# Side-chain swaps in a minibinder against Apibacter arsenate reductase

The binder covered a surface of Apibacter arsenate reductase (glutaredoxin) made up of helical segments and the loops that join them. Several acidic side chains lay across this patch, mixed with polar groups and a few hydrophobic residues. The binder was a 73-residue miniprotein that met the target mainly through its first and third helices. All structures and binding outcomes described here came from computation, and none was measured.

Target sequence: MFIITIYHNPRCSKSREALDFLREKFKEIHIINYMQTGINVDTLKELVNLLQIQPMALVRTNESLWNEQFKDMHLEEIELLEILSKNPQLIQRPVIINGNKAVIGRPKENINLIL

Starting binder sequence: QPFRAETWLIGFRANLKSPSVPPEMRREIREVIRRIEAGAITKEELRRFRERLREARRRGDEEELERLLRRAQ

A model of the two together, with the target as the first chain:
């Protein structure tokens, strides 16, 4: 039995589309509103590991904060994850987890890759 | 949103480790960090310094690439 987890931003249309997609398939969904609850570095490192991505792929590089303060600077993984933890609007969303598999649900059809 | 100079510290501290940053710029980074911690720096000063840092790193990266290409010849 899997409980699907979604790191959700309700103000993001892609995050809402992904949640609607999940609700069509699953009765029980664990929703984490990470903008409200926060998200620490250890959790972000686990997300990067589950997603099997480079840490930079978890960054929303179109955000003005990113372009103003961090773009083109020398940043290793630890600094990048600290930046994301302190500035959760920079985190790519939604992240969906099914057991030991994860995707960025953008577009929502990516969720099919981890069912 | 209130101006929070502290958000800049992570990036500046990380760039002390960059091989593309010349020694004189490292001294300037440390001074900027000190001013941030003291609350003695403006948003405009931070923007101007960041642009100077990006340019200095870009030149350092170009010099390193040129050096590596000459060695391959």
């Amino acid at each position: 039995m899997f409980i699907i987890t979604i790191y959700h931003n309700p103000r993001c249309s892609k995050s809402r589309e992904a949640l609607d997609f999940l609700r069509e398939k699953f009765k029980e969904i664990h929703i984490i509103n990470y903008m409200q609850t926060g998200i620490n570095v250890d959790t972000l490192k686990e997300l990067v590991n589950l997603l099997q991505i480079q840490p930079m792929a978890l960054v929303r590089t179109n955000e003005s904060l990113w372009n103003e303060q961090f773009k083109d600077m020398h940043l290793e993984e630890i600094e990048l994850l600290e930046i994301l933890s302190k500035n959760p609007q920079l985190i790519q969303r939604p992240v969906i987890i099914n057991g030991n598999k994860a995707v960025i649900g953008r577009p929502k059809e990516n969720i099919n890759l981890i069912l | 949103q209130p101006f929070r100079a502290e958000t800049w510290l992570i990036g500046f501290r990380a760039n002390l480790k960059s091989p593309s940053v010349p020694p004189e710029m490292r001294r300037e980074i440390r001074e900027v960090i000190r001013r941030i911690e003291a609350g003695a720096i403006t948003k405009e000063e931070l923007r101007r310094f960041r642009e100077r840092l990006r340019e200095a790193r870009r030149r350092g990266d170009e010099e390193e690439l040129e050096r590596l290409l000459r060695r391959a010849q």

At the start, binder helix 1 touched target residues from E68 to K86, while helix 3 presented four arginines to the target stretch from N67 to H74. Each step was made on the running best and compared with it.

## 1. F12V

F12V was predicted to diminish binding greatly, and the starting design remained the running best. F12, in binder helix 1, had rested against target M73, a favorable pairing of an aromatic ring with a flexible, sulfur-containing side chain. The valine variant could not be placed reliably on the target. Valine is shorter and less suited to a helix, so it may have both fallen short of the methionine and weakened helix 1.

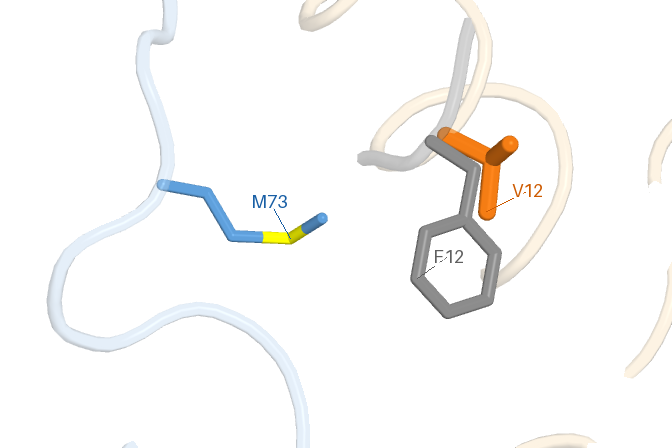
The F12V swap beside target M73, with the old side chain in gray, the new one in orange and the target in blue. The close-ups each come from a single predicted structure, whose polar contacts are dashed; only those that persist from model to model count as bonds in the text.

## 2. S18A

The S18A variant scored above the starting design and became the running best. Binder position 18 lay in the loop after helix 1, and both serine and alanine sat against target H74. The contacts therefore did not explain the gain. One possibility is that a methyl group fitted against the histidine ring without the cost of partly burying a hydroxyl.

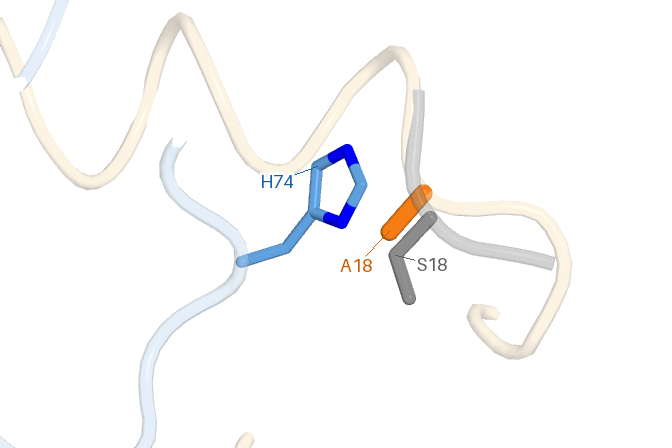
The S18A swap next to target H74.

## 3. F12N/R50Y/L53A

Together, F12N/R50Y/L53A scored far below the running best and were dropped. Binder F12 had contacted target M73, which L53 in helix 3 only grazed. R50, also in helix 3, had donated hydrogen bonds to the backbone of target N67, E68 and K71. No dependable complex emerged for the variant. Asparagine lacks the hydrophobic face of phenylalanine, and tyrosine cannot match the several donors of arginine, but the loss could not be assigned to any one swap.

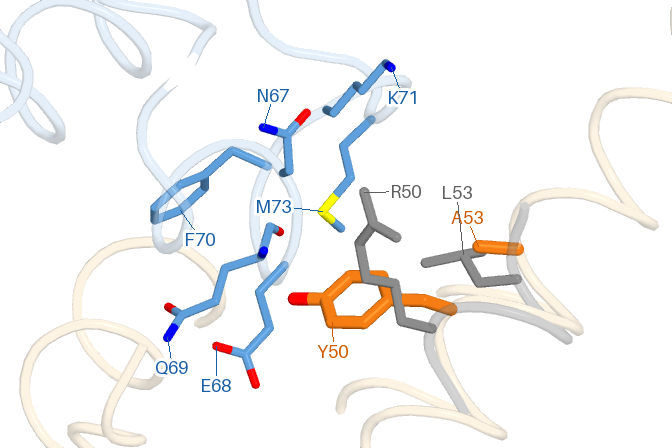
R50Y and L53A, with the variant laid onto the earlier design's pose, near target N67, E68, Q69, F70, K71 and M73.

## 4. A14S/P19K/K43A

A14S/P19K/K43A was predicted to diminish binding sharply and was not kept. A14 in binder helix 1 had lain against target E79, whereas P19 in the loop and K43 in helix 3 only brushed target H74 and E68, respectively. The variant had no well-defined binding mode. Such modest contacts offered little explanation, although losing the proline could have loosened the loop, and serine favors a helix less than alanine does.

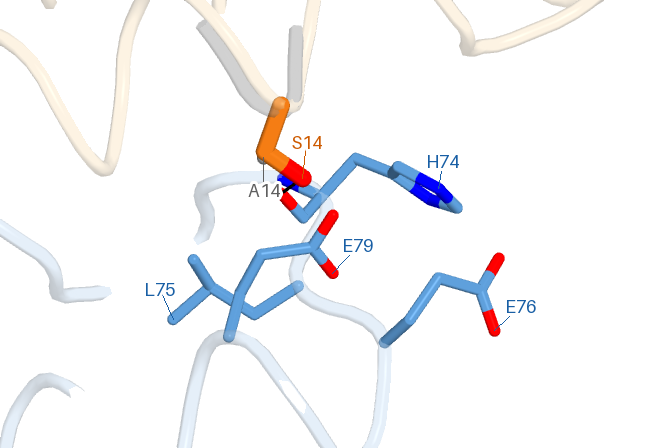
The A14S swap with target H74, L75, E76 and E79.

## 5. A14I/A18V/K43D

With A14I/A18V/K43D, the design scored far below the running best, which stayed in place. The two binder alanines had fitted against target E79 and H74, and the position of the variant on the target was uncertain. Branched side chains may have crowded these close contacts, while the aspartate would have brought a negative charge near target E68. The three effects were not separated.

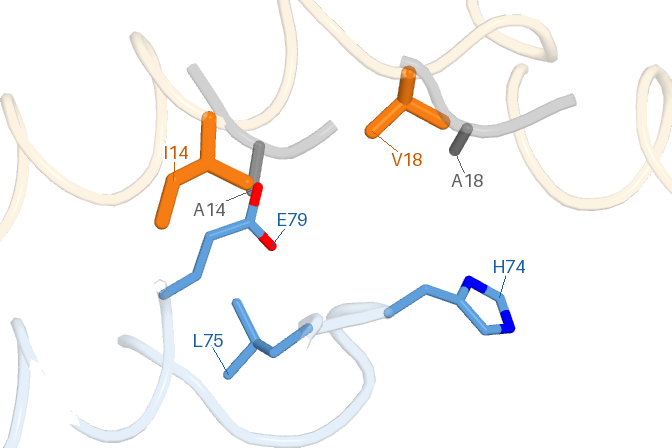
A14I and A18V alongside target H74, L75 and E79.

## 6. I10V

I10V scored below the running best, so isoleucine was retained. From binder helix 1, I10 had reached four residues of one target helix: E79, E82, I83 and K86. Valine, one carbon smaller, still met E79 and I83 but lost E82 and K86. The extra carbon probably helped cover the aliphatic stems of those charged target side chains.

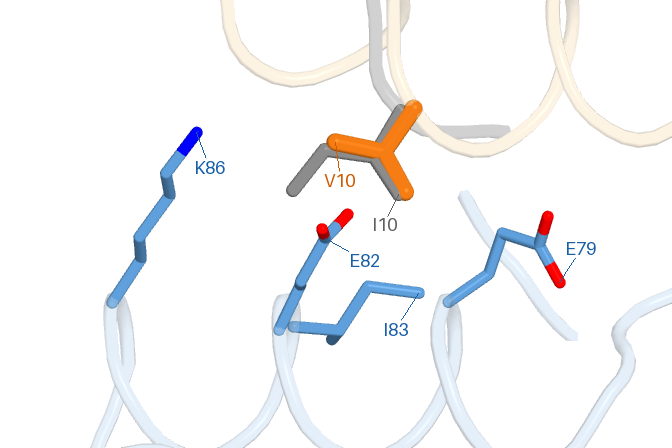
The I10V swap facing target E79, E82, I83 and K86.

## 7. I10A

Alanine at the same site, I10A, was predicted to diminish binding severely and was discarded. Unlike valine, it left no trustworthy arrangement of the two proteins. Predicted binding thus fell as the side chain shrank from isoleucine to valine to alanine, which suggested that binder position 10 needed hydrophobic bulk to fill the space around target I83.

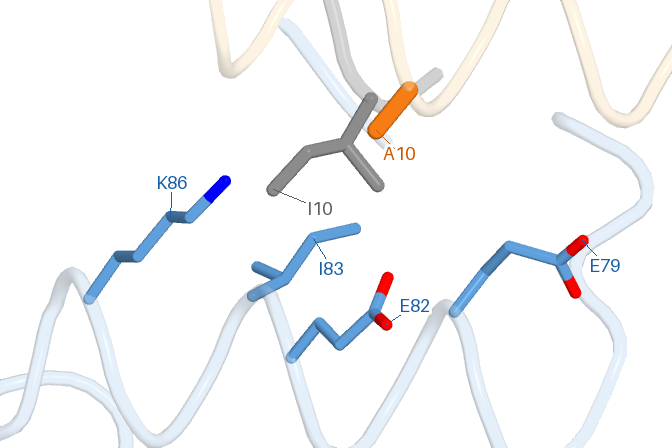
The I10A swap facing target E79, E82, I83 and K86.

## 8. R57G

The R57G variant scored far below the running best and was set aside. R57 in binder helix 3 had hydrogen-bonded to the backbone of target D72 and lain along M73 and H74. With glycine, the binder found no convincing position. Removing the side chain ruled out those contacts, and the flexibility of glycine may also have destabilized the helix.

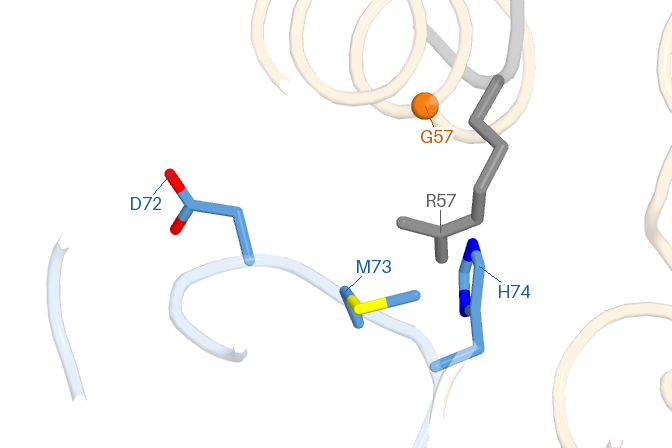
The R57G swap near target D72, M73 and H74.

## 9. R50M

R50M was predicted to diminish binding by a wide margin, leaving the running best unchanged. Binder R50 had leaned on target E68 and Q69 while bonding to the backbone of N67, E68 and K71. The methionine variant gave no reliable complex. Methionine keeps much of the length of arginine but has neither its charge nor its donors, so the target's backbone carbonyls here appeared to need a polar, probably positive, partner.

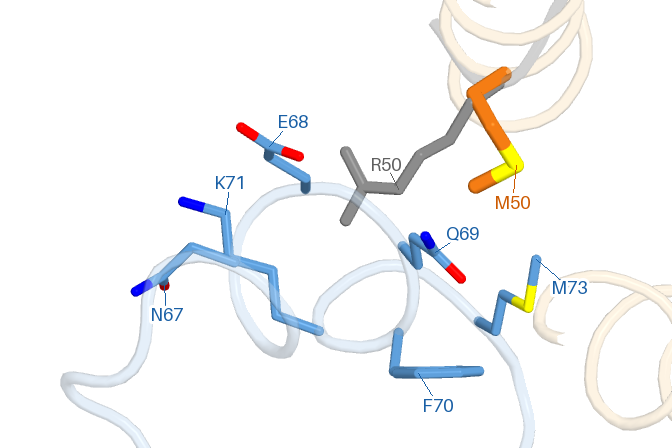
The R50M swap among target N67, E68, Q69, F70, K71 and M73.

## 10. Q1Y/T7N/R57Y

The combination Q1Y/T7N/R57Y scored below the running best and was not carried forward. At the binder's N terminus, where Q1 had made no lasting contact, Y1 met target S64, L65 and E68 and hydrogen-bonded to E68. In helix 1, T7N traded a hydrogen bond to target Q69 for one to N87 and a contact with F70. Binder R50 also gained contacts with target F70 and the Q69 backbone.

Y57, however, only skimmed target D72 and H74, lacking the backbone hydrogen bond and the M73 contact of arginine. That loss may have outweighed the additions, though none of these swaps was tested alone.

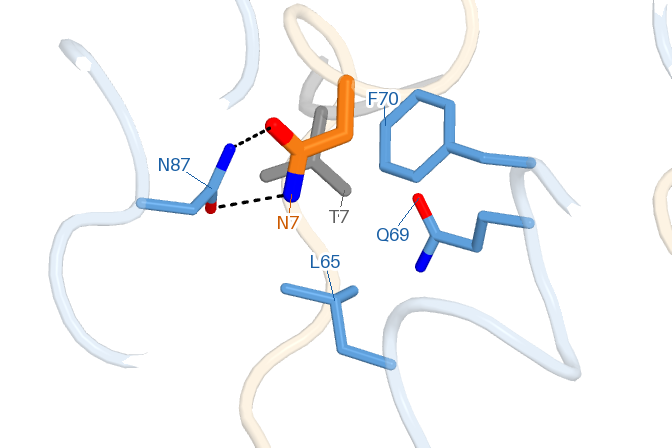
The T7N swap with target L65, Q69, F70 and N87.

## 11. W8Y/R50K/R54K

W8Y/R50K/R54K was predicted to boost binding, and all three swaps joined S18A in the running best. In binder helix 1, W8 had simply rested on target E68 and Q69. Y8 stayed against Q69, hydrogen-bonded to the E68 backbone and bonded to Q69 through its own backbone.

In helix 3, K50 kept only the K71 backbone hydrogen bond but extended its packing to target F70 and M73. K54 preserved the salt bridge with target D72 and also lay against that residue, while binder R57 lost contact with target M73. The lysines retained positive charge on slimmer side chains, which may have allowed a closer fit, but the gain belonged to the set as a whole.

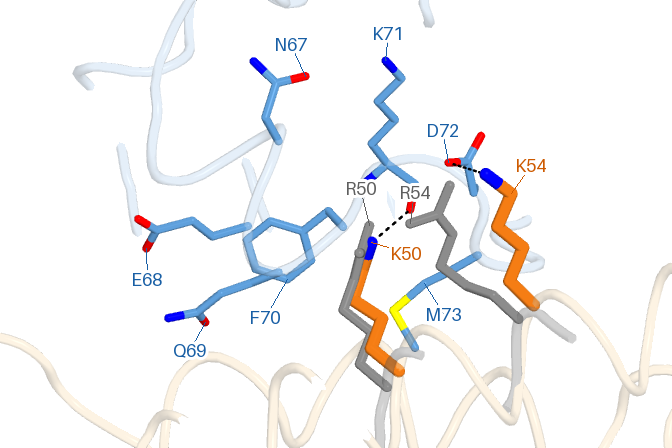
R50K and R54K opposite the target stretch from N67 to M73.

## 12. N15M

N15M scored far below the new running best and was rejected. N15 in binder helix 1 had nestled against target M73 and H74 and hydrogen-bonded to the H74 backbone. The variant could not be positioned with any certainty. Methionine is longer and lacks the amide, so it was probably a poor match for a tight site next to exposed backbone.

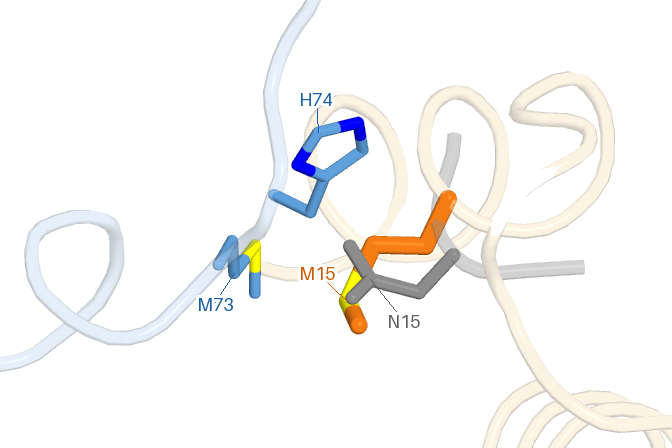
The N15M swap beside target M73 and H74.

## 13. I10P/A14S/K50R

I10P/A14S/K50R was predicted to diminish binding heavily, and none of the swaps was kept. Binder I10 had covered target E79, E82 and I83, A14 had touched E79, and K50 had bonded to the K71 backbone. No credible complex remained. Proline was a likely cause, since it disrupts helices and replaced a side chain already shown to matter. Arginine at position 50 had supported an interface in earlier designs, but its effect here was not isolated.

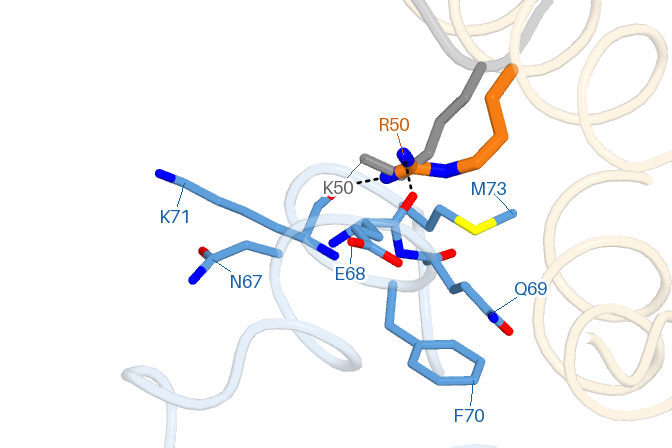
The K50R swap among target N67, E68, Q69, F70, K71 and M73.

## 14. K43R

The single swap K43R scored above the running best and was carried forward. K43 in binder helix 3 had scarcely reached target E68, whereas arginine formed a salt bridge with it. The longer side chain and broad guanidinium group probably closed the gap to the carboxylate. Elsewhere, binder T7 exchanged its hydrogen bond to target Q69 for packing against Q69 and F70.

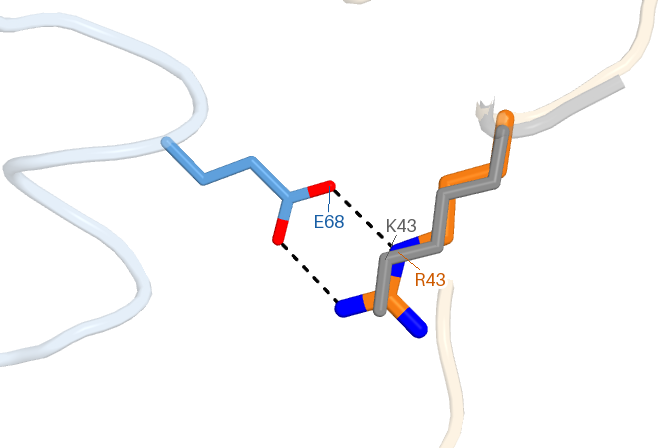
The K43R swap next to target E68.

## 15. N15D

N15D was predicted to diminish binding strongly, so asparagine stayed. Binder D15 still touched target M73 and hydrogen-bonded to the H74 backbone, but no longer packed against H74. Binder T7 reverted from packing to its hydrogen bond with target Q69. These shifts seemed small for so large a loss. Charge was a plausible cause, because aspartate brought a carboxylate close to a surface already bearing target D72 and E79.

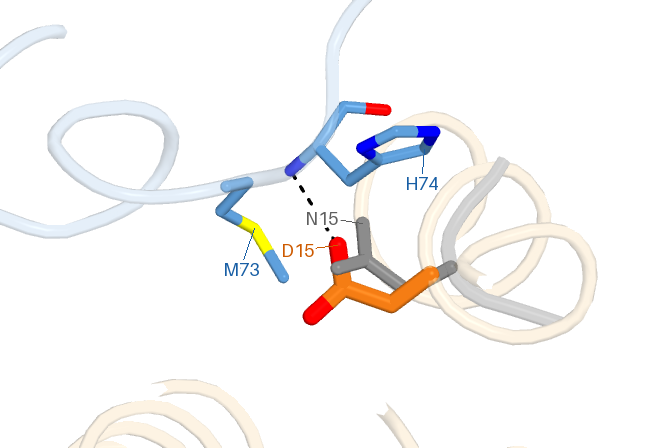
The N15D swap beside target M73 and H74.

## 16. Y8K/N15S/R57L

Y8K/N15S/R57L scored far below the running best and was not adopted. Binder Y8, N15 and R57 had each hydrogen-bonded to the target backbone, at E68, H74 and D72 respectively, and the variant had no dependable placement. Lysine removed an aromatic ring, serine shortened a polar side chain and leucine removed a charged donor. Any or all of these could have contributed.

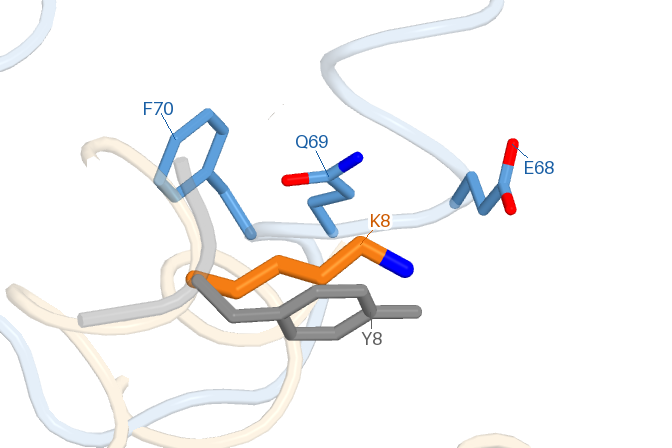
Y8K, with the variant laid onto the earlier design's pose, near target E68, Q69 and F70.

## The final design and what the target favors

The best design overall came from step 14 and carried W8Y/S18A/K43R/R50K/R54K. It scored far above the starting design, and its interface was predicted with confidence.

Final binder sequence: QPFRAETYLIGFRANLKAPSVPPEMRREIREVIRRIEAGAITREELRRFKERLKEARRRGDEEELERLLRRAQ

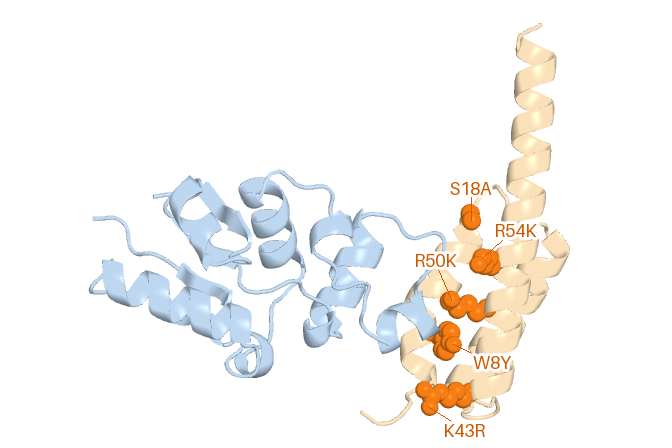
The whole final complex, with the target in pale blue, the binder in pale orange and the side chains that differ from the start as orange spheres.

On binder helix 1, the predictions favored a bulky aliphatic residue at position 10 against target I83 and its neighbors, an aromatic ring at 12 against target M73, and a neutral amide at 15 for the target H74 backbone. Single swaps supported all three. Alanine was preferred to serine at loop position 18, while the evidence for alanine at 14 and tyrosine at 8 came only from combined swaps.

On helix 3, the predictions favored long, positive hydrogen-bond donors: arginine at 43 for target E68, lysine at 54 for D72, and lysine at 50 and arginine at 57 for the target loop backbone. The two lysines were favored only as a set with Y8. The changes to avoid were shrinking the hydrophobic side chains at 10 and 12, placing an acid or a long nonpolar residue at 15, removing the charged donors at 50 and 57, and probably putting proline or glycine into the contact helices.